# Substitutions in a minibinder against CD209 antigen-like protein E

The target was CD209 antigen-like protein E from Haliotis rufescens.

Target sequence: MPKGYHRMQVGQIVTYIKKHPKDRGWHDALRACQSEGASLVKMDSSKKQKLVDRKFPHFGRVYMWIGLNDVFQNDTFYWTDGERLTNIEAWIPGEPSLVAGGMDEDCVESRHGHKYMNDIPCHLLRSYLCEIDPLK

Starting binder sequence: GVSKEDKKEAEKEAEKLAEEVLKEKDPDEVVYKNKQVETKDNVWLIFLLIDENNVVQYKLYPTPKELQ

Computed backbone of the complex, before any changes:
Amino acid sequence: MPKGYHRMQVGQIVTYIKKHPKDRGWHDALRACQSEGASLVKMDSSKKQKLVDRKFPHFGRVYMWIGLNDVFQNDTFYWTDGERLTNIEAWIPGEPSLVAGGMDEDCVESRHGHKYMNDIPCHLLRSYLCEIDPLK
Amino acid sequence: GVSKEDKKEAEKEAEKLAEEVLKEKDPDEVVYKNKQVETKDNVWLIFLLIDENNVVQYKLYPTPKELQ
């Protein structure tokens, strides 16, 4: 396991997550995670998000990149592991503006402590978490 | 900037990835993948989408090696 990864258990699922100290653009963040055998965090359940928020607490508003984009077709989102986003109700109690993304606005951020996803320009600098699935 | 030769190398890698996926893909499966490749001057992030009709799309995102 690379240095700085924290073990987290979500029900029977175990994952490993690291907070990086430097904000990056989305593509650079993904590449940085991949250099450690990881990917950008996959926030595919409310339970996972609550555990991550508790493990990496923040004061104030913090936005972070997640491993999700719609670079090929507006409103068709894929996680970086190839899975299509299909459970939008679990994520967006007040649906963000996912409809209006251009190519530069095709990367998805989340917000610490909120069920929030928003497509924004991929070059913007955001904090991020890398995740390793131990079964890979 | 990105040189024409470096971009051509990255495009060849994207086309190679697409051919590899097409050989193993189920006929009506949709495949979404990403892969890093290194060329002379850049590290590239390749995104690949192959739809249910085997229509191939890819996007290439370079980062200069000097910025790693």

All structures and binding outcomes described here were computed, and none was measured.

## Round 1: p.Leu49Glu

With p.Leu49Glu, predicted affinity fell relative to the starting design, which remained the reference. Leu49, on the binder's second strand, had rested against the target's Phe72 and Tyr78, whereas the variant could not be placed reliably. A charged carboxylate was probably a poor replacement for hydrocarbon beside these aromatic rings.

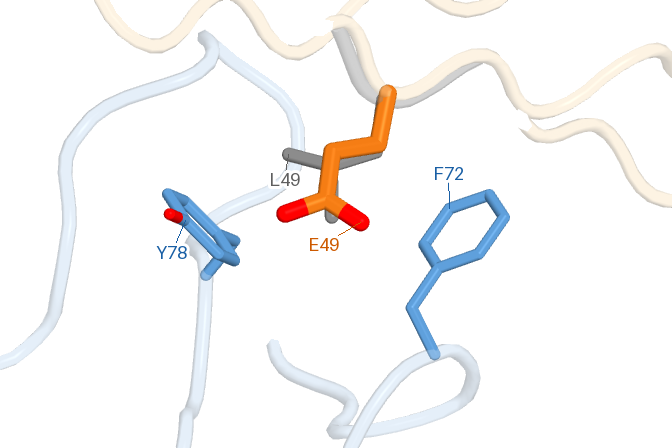
Overlay of p.Leu49Glu on the reference pose near target Phe72 and Tyr78, with the old side chain gray, the new one orange and target residues blue. Throughout, dashed lines are the polar contacts of just the one model drawn; the discussion ignores those that don't recur across predictions.

## Round 2: p.Lys59Trp and p.Gln68Lys

Together, p.Lys59Trp and p.Gln68Lys lowered predicted affinity and were discarded. Lys59, on the binder's third strand, had lain against target Val71 and Phe72, while Gln68, at the binder's C-terminus, had only grazed target Arg31. The variant's binding mode was uncertain. A rigid indole may have fitted less well than lysine's flexible chain, but neither substitution could be blamed alone.

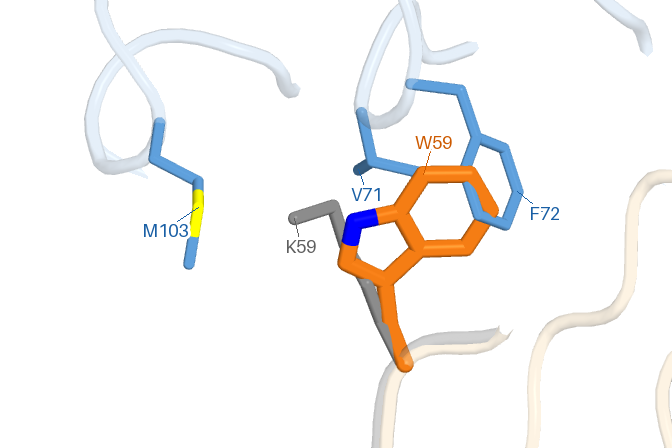
Overlay of p.Lys59Trp on the reference pose near target Val71, Phe72 and Met103.

## Round 3: p.Leu45Val and p.Phe47His

Predicted affinity rose with p.Leu45Val and p.Phe47His, and this variant became the reference. Both positions lay on the binder's second strand and gave up contact with target Leu30. Val45 kept leucine's contact with target His27 and added Arg31. His47 still met target Trp26 and Phe72, reached Val71 and formed a hydrogen bond to His27. Binder Lys59 also gained a hydrogen bond to the backbone of target Val71.

Smaller side chains may have let the sheet settle differently, with histidine supplying both a flat ring and a polar group. Their separate contributions were unresolved.

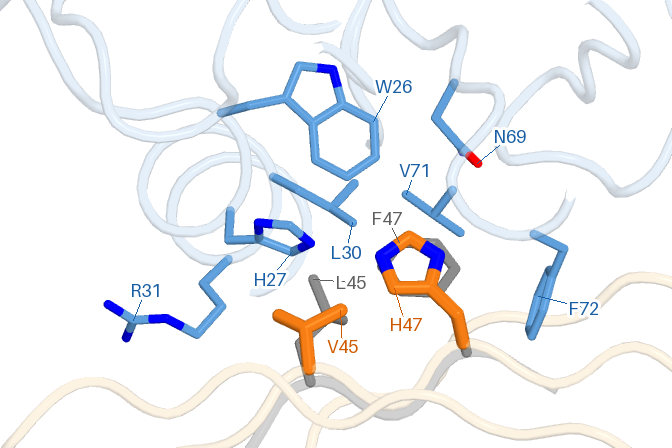
The p.Leu45Val and p.Phe47His substitutions beside target Trp26, His27, Leu30, Arg31, Asn69, Val71 and Phe72.

## Round 4: p.Lys7Glu

The charge reversal p.Lys7Glu left predicted affinity essentially unchanged and was not adopted. At this position in the binder's first helix, neither side chain made lasting contact with the target, which probably explained the indifference.

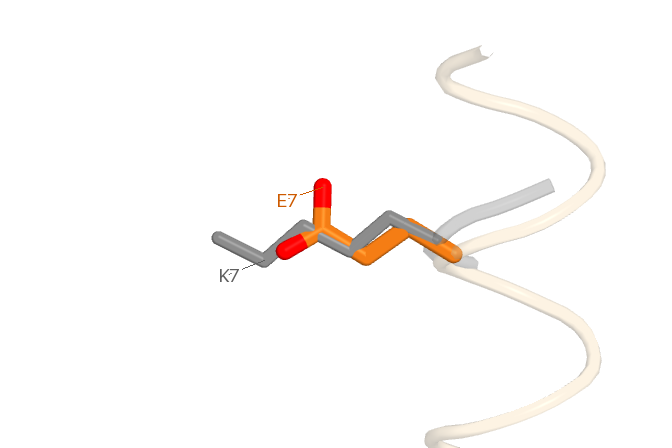
The p.Lys7Glu substitution, with no target residue near enough to show.

## Round 5: p.Lys59Glu

Predicted affinity fell sharply with p.Lys59Glu, so the reference stood. Binder Lys59 had packed against target Val71 and Phe72 and hydrogen-bonded to the Val71 backbone, while the variant yielded no dependable complex. Glutamate is shorter and cannot donate a hydrogen bond to a carbonyl. Along with round 2, this suggested a preference for lysine's slender chain and terminal amine.

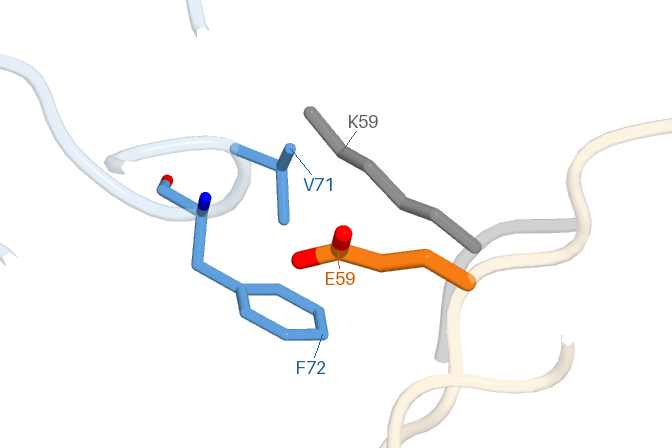
Overlay of p.Lys59Glu on the reference pose near target Val71 and Phe72.

## Round 6: p.Leu49Met

The p.Leu49Met substitution brought a large fall in predicted affinity and was dropped. In place of binder Leu49's packing against target Phe72 and Tyr78, there was no trustworthy arrangement to inspect. Methionine is nonpolar but unbranched and more flexible. Since glutamate had also fared poorly, the site seemed to need leucine's shape as well as its hydrophobicity.

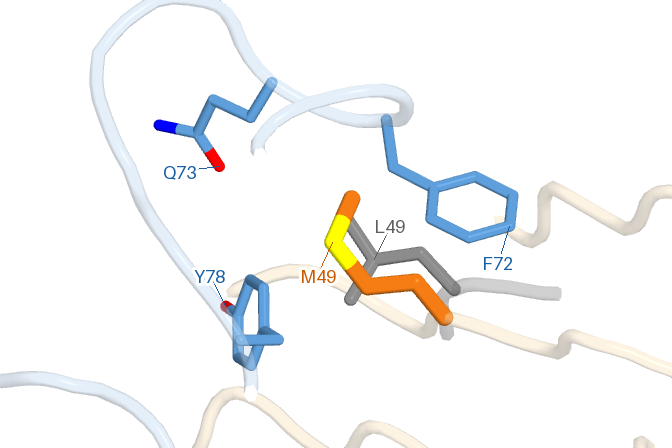
The p.Leu49Met substitution beside target Phe72, Gln73 and Tyr78.

## Round 7: p.Thr63Gly

With p.Thr63Gly, predicted affinity rose, establishing a new reference. Thr63, on the binder's third strand, had hydrogen-bonded to target Asp28 and Arg31 and packed against the latter. Glycine only brushed them, but other binder residues gained contacts: the Pro64 backbone hydrogen-bonded to target Arg31, Leu67 met Asp28, and Gln36 packed against Gln34. Removing the side chain may have freed the binder's tail to lie along the target helix, outweighing the lost bonds.

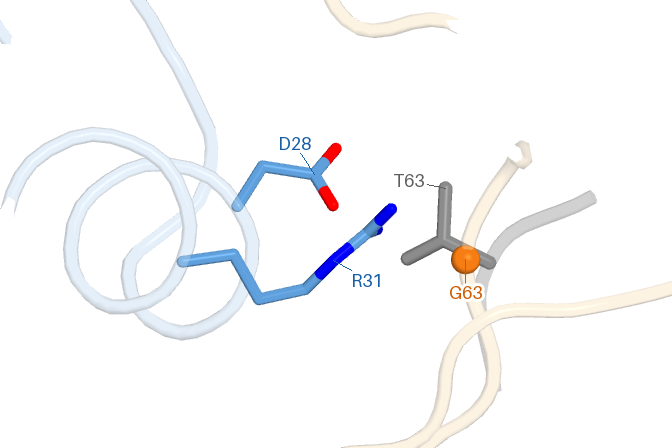
The p.Thr63Gly substitution beside target Asp28 and Arg31.

## Round 8: p.Asp26Lys

Predicted affinity rose with p.Asp26Lys, which was carried forward. Neither residue at this binder loop position touched the target consistently, and the only contact change was the loss of binder Gln36's packing against target Gln34. The contacts did not explain the gain.

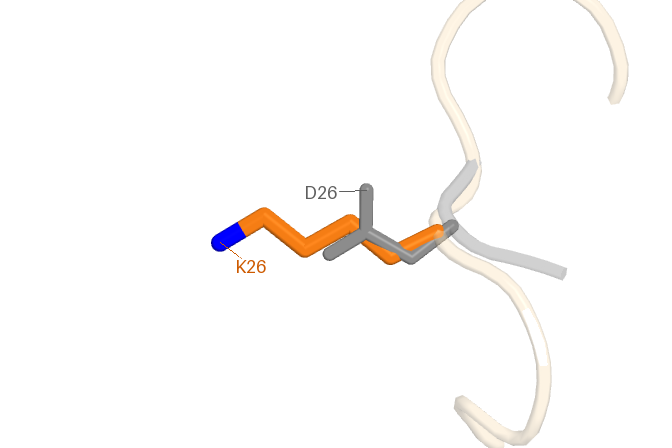
The p.Asp26Lys substitution, with no target residue near enough to show.

## Round 9: p.Gln68Asp

A rise in predicted affinity followed p.Gln68Asp, and it joined the reference. By this stage, the backbone of binder Gln68 had been hydrogen-bonding to Lys22 and Arg24 in a target loop. Asp68 retained only the Arg24 bond, but binder Leu67 gained packing against Arg24, and binder Gln36 bonded to the backbone of target Arg31. Negative charge may have suited this basic neighborhood, although no salt bridge was seen.

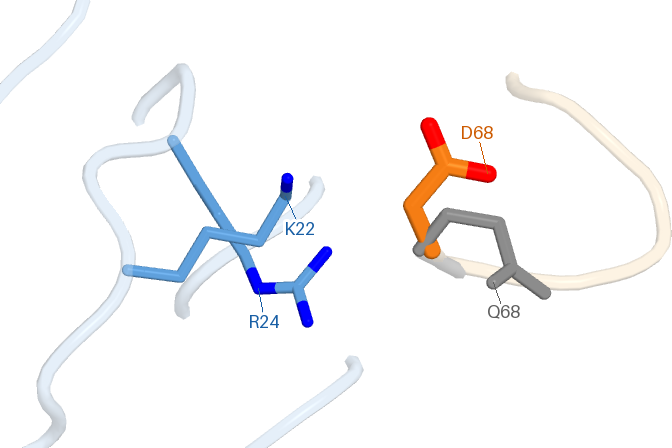
The p.Gln68Asp substitution beside target Lys22 and Arg24.

## Round 10: p.His47Tyr

Predicted affinity fell with p.His47Tyr, and histidine was retained. Binder Tyr47 preserved the packing against target Trp26, His27, Val71 and Phe72, kept a hydrogen bond to His27 and also reached Leu30. Elsewhere, binder Val45 lost target His27, while binder Gln36 and Lys59 lost their hydrogen bonds to the target backbone. The larger ring may have propped the surfaces apart, consistent with the Lys59 bond also being absent with Phe47.

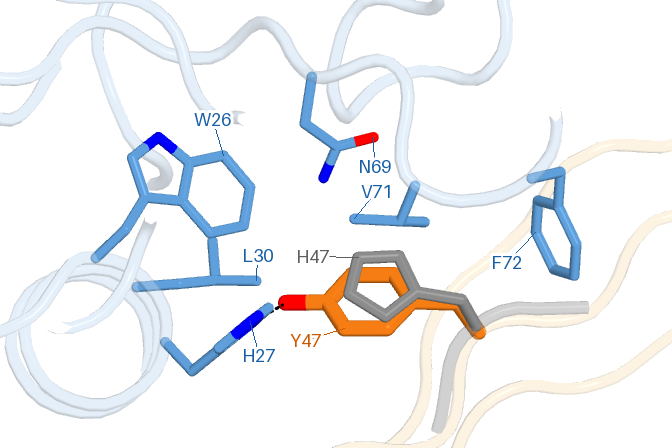
The p.His47Tyr substitution beside target Trp26, His27, Leu30, Asn69, Val71 and Phe72.

## Round 11: p.Leu48Glu and p.Lys65Arg

Combining p.Leu48Glu with p.Lys65Arg caused a steep fall in predicted affinity, and neither was kept. Leu48, on the binder's second strand, had only skimmed target Phe72, and Lys65, in the binder's tail, had only skimmed target Arg31. The variant could not be positioned with confidence, and such marginal contacts did not explain why. Glutamate might have disturbed the binder's own fold, but it was not tested alone.

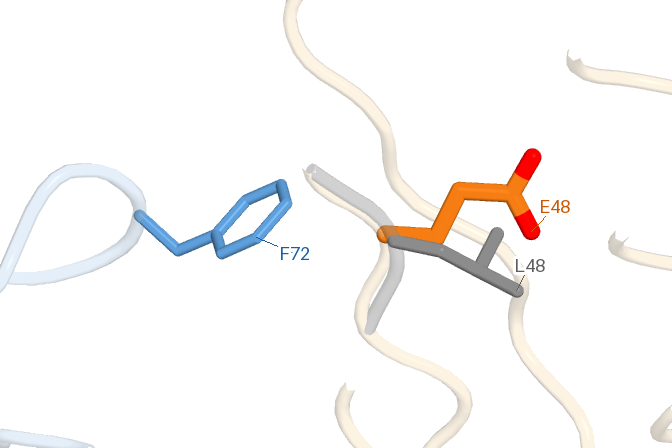
Overlay of p.Leu48Glu on the reference pose near target Phe72.

## Round 12: p.Tyr32Met

Predicted affinity fell substantially with p.Tyr32Met, leaving the reference in place. Tyr32, on the binder's first strand, had hydrogen-bonded to target Asn69 and packed against Phe72, Tyr78 and Gly82. Methionine kept Tyr78 and Gly82 and added Thr80, but lost Asn69 and Phe72. Binder Lys59 also stopped packing against target Val71. These loops apparently favored an aromatic ring tipped with a hydroxyl.

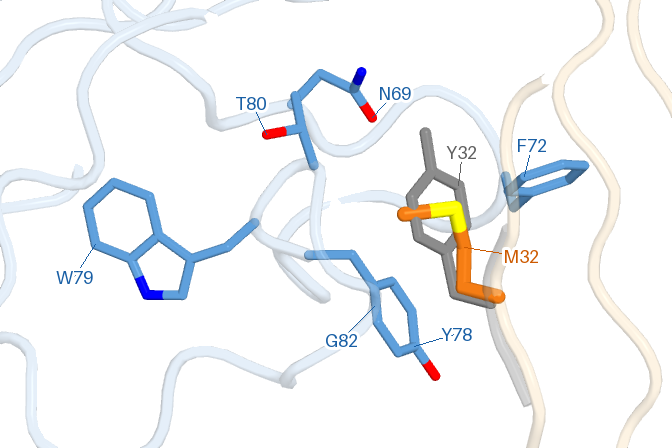
The p.Tyr32Met substitution beside target Asn69, Phe72, Tyr78, Trp79, Thr80 and Gly82.

## Round 13: p.Pro64Phe

The p.Pro64Phe substitution lowered predicted affinity markedly and was rejected. The backbone of Pro64, in the binder's tail, had hydrogen-bonded to target Arg31, whereas the variant had no reliable placement. Proline's constrained ring may have held the backbone in position for that bond, a role that bulky phenylalanine would not fill.

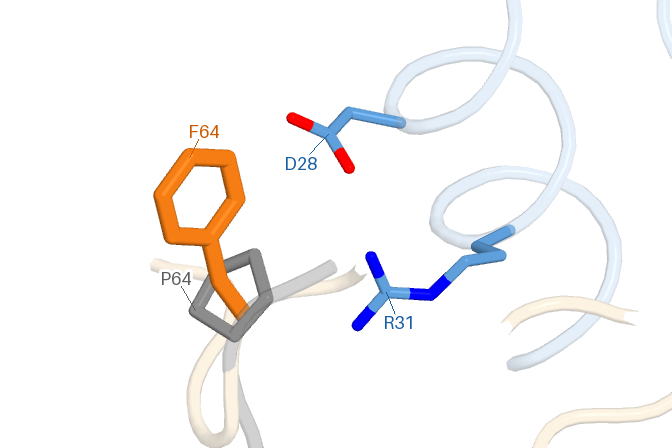
Overlay of p.Pro64Phe on the reference pose near target Asp28 and Arg31.

## Round 14: p.Val43Ile

Predicted affinity held roughly steady with p.Val43Ile, so valine stayed. Both side chains, on the binder's second strand, leaned against target Arg31, although binder Gln36 lost its bond to the Arg31 backbone in the variant. Either branched hydrocarbon seemed adequate against the aliphatic part of arginine.

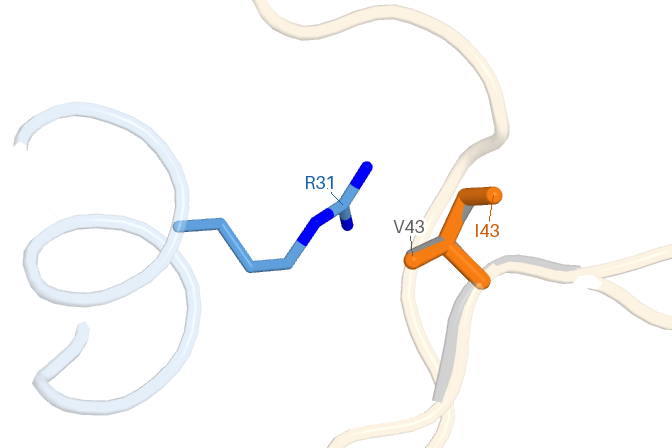
The p.Val43Ile substitution beside target Arg31.

## Round 15: p.Asp68Thr

With p.Asp68Thr, predicted affinity hardly moved, and the reference was unchanged. Binder Thr68 kept the backbone bond to target Arg24 and added backbone and side-chain bonds to Lys22. Negative charge was therefore not essential. A short polar residue may have been enough, or the new bonds may have offset the lost charge.

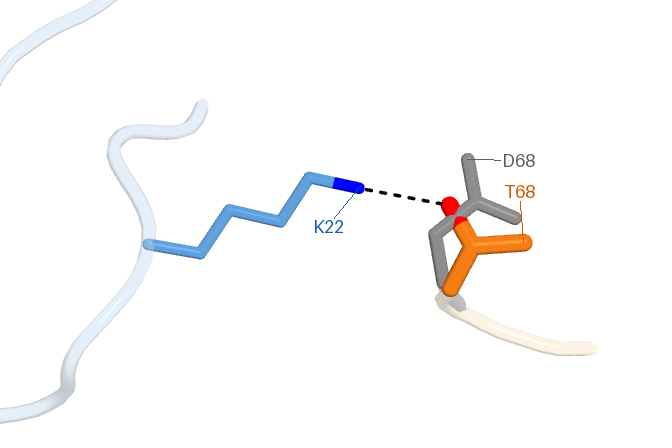
The p.Asp68Thr substitution beside target Lys22.

## Round 16: p.Gln57Leu

Predicted affinity fell with p.Gln57Leu, which was set aside. Both glutamine and leucine, on the binder's third strand, packed against target Phe72, so the contacts did not account for the fall. Greater hydrophobicity beside that ring brought no evident benefit.

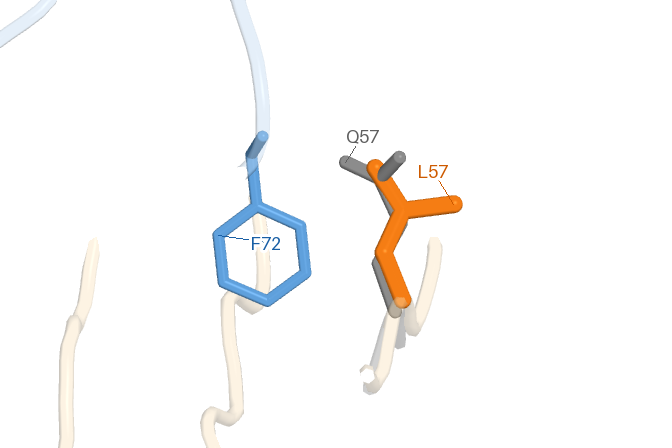
The p.Gln57Leu substitution beside target Phe72.

## The resulting design

The best design was the reference from round 9, carrying p.Asp26Lys, p.Leu45Val, p.Phe47His, p.Thr63Gly and p.Gln68Asp. Its predicted affinity was far above that of the starting binder, and its interface was modelled with confidence.

Final binder sequence: GVSKEDKKEAEKEAEKLAEEVLKEKKPDEVVYKNKQVETKDNVWVIHLLIDENNVVQYKLYPGPKELD

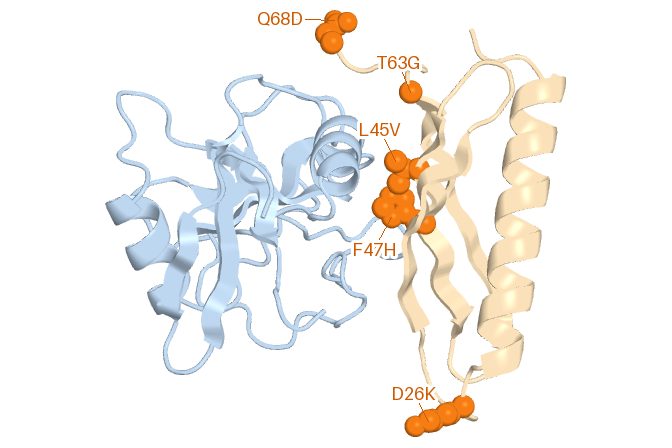
The whole final complex, with the target pale blue, the binder pale orange and side chains that differ from the start as orange spheres.

## What the predictions favored

At the target loops around Val71, Phe72 and Tyr78, the predictions favored specific binder side chains: a hydroxyl-bearing ring at Tyr32, a branched hydrocarbon at Leu49, a long amine donor at Lys59 and polar Gln57 over leucine. Compact His47, introduced together with Val45, linked these loops to the target helix.

Along that helix, binder Val43 and Val45 supplied small nonpolar surfaces against target Arg31, with isoleucine tolerated at 43. Binder Asn34 and Gln36 hydrogen-bonded to target Gln34, and Tyr61 packed against His27, though none of these binder positions was varied. The tail did best with Gly63, Pro64 and aspartate or threonine at 68, while Leu67 lay against target Arg24 and the helix. Binder Lys26 was favored for no visible reason.

The predictions argued against glutamate at binder positions 49 and 59, methionine at 32 and 49, and large rings at 47 and 64. Extra contacts at one residue mattered less than how well the surrounding interface fitted.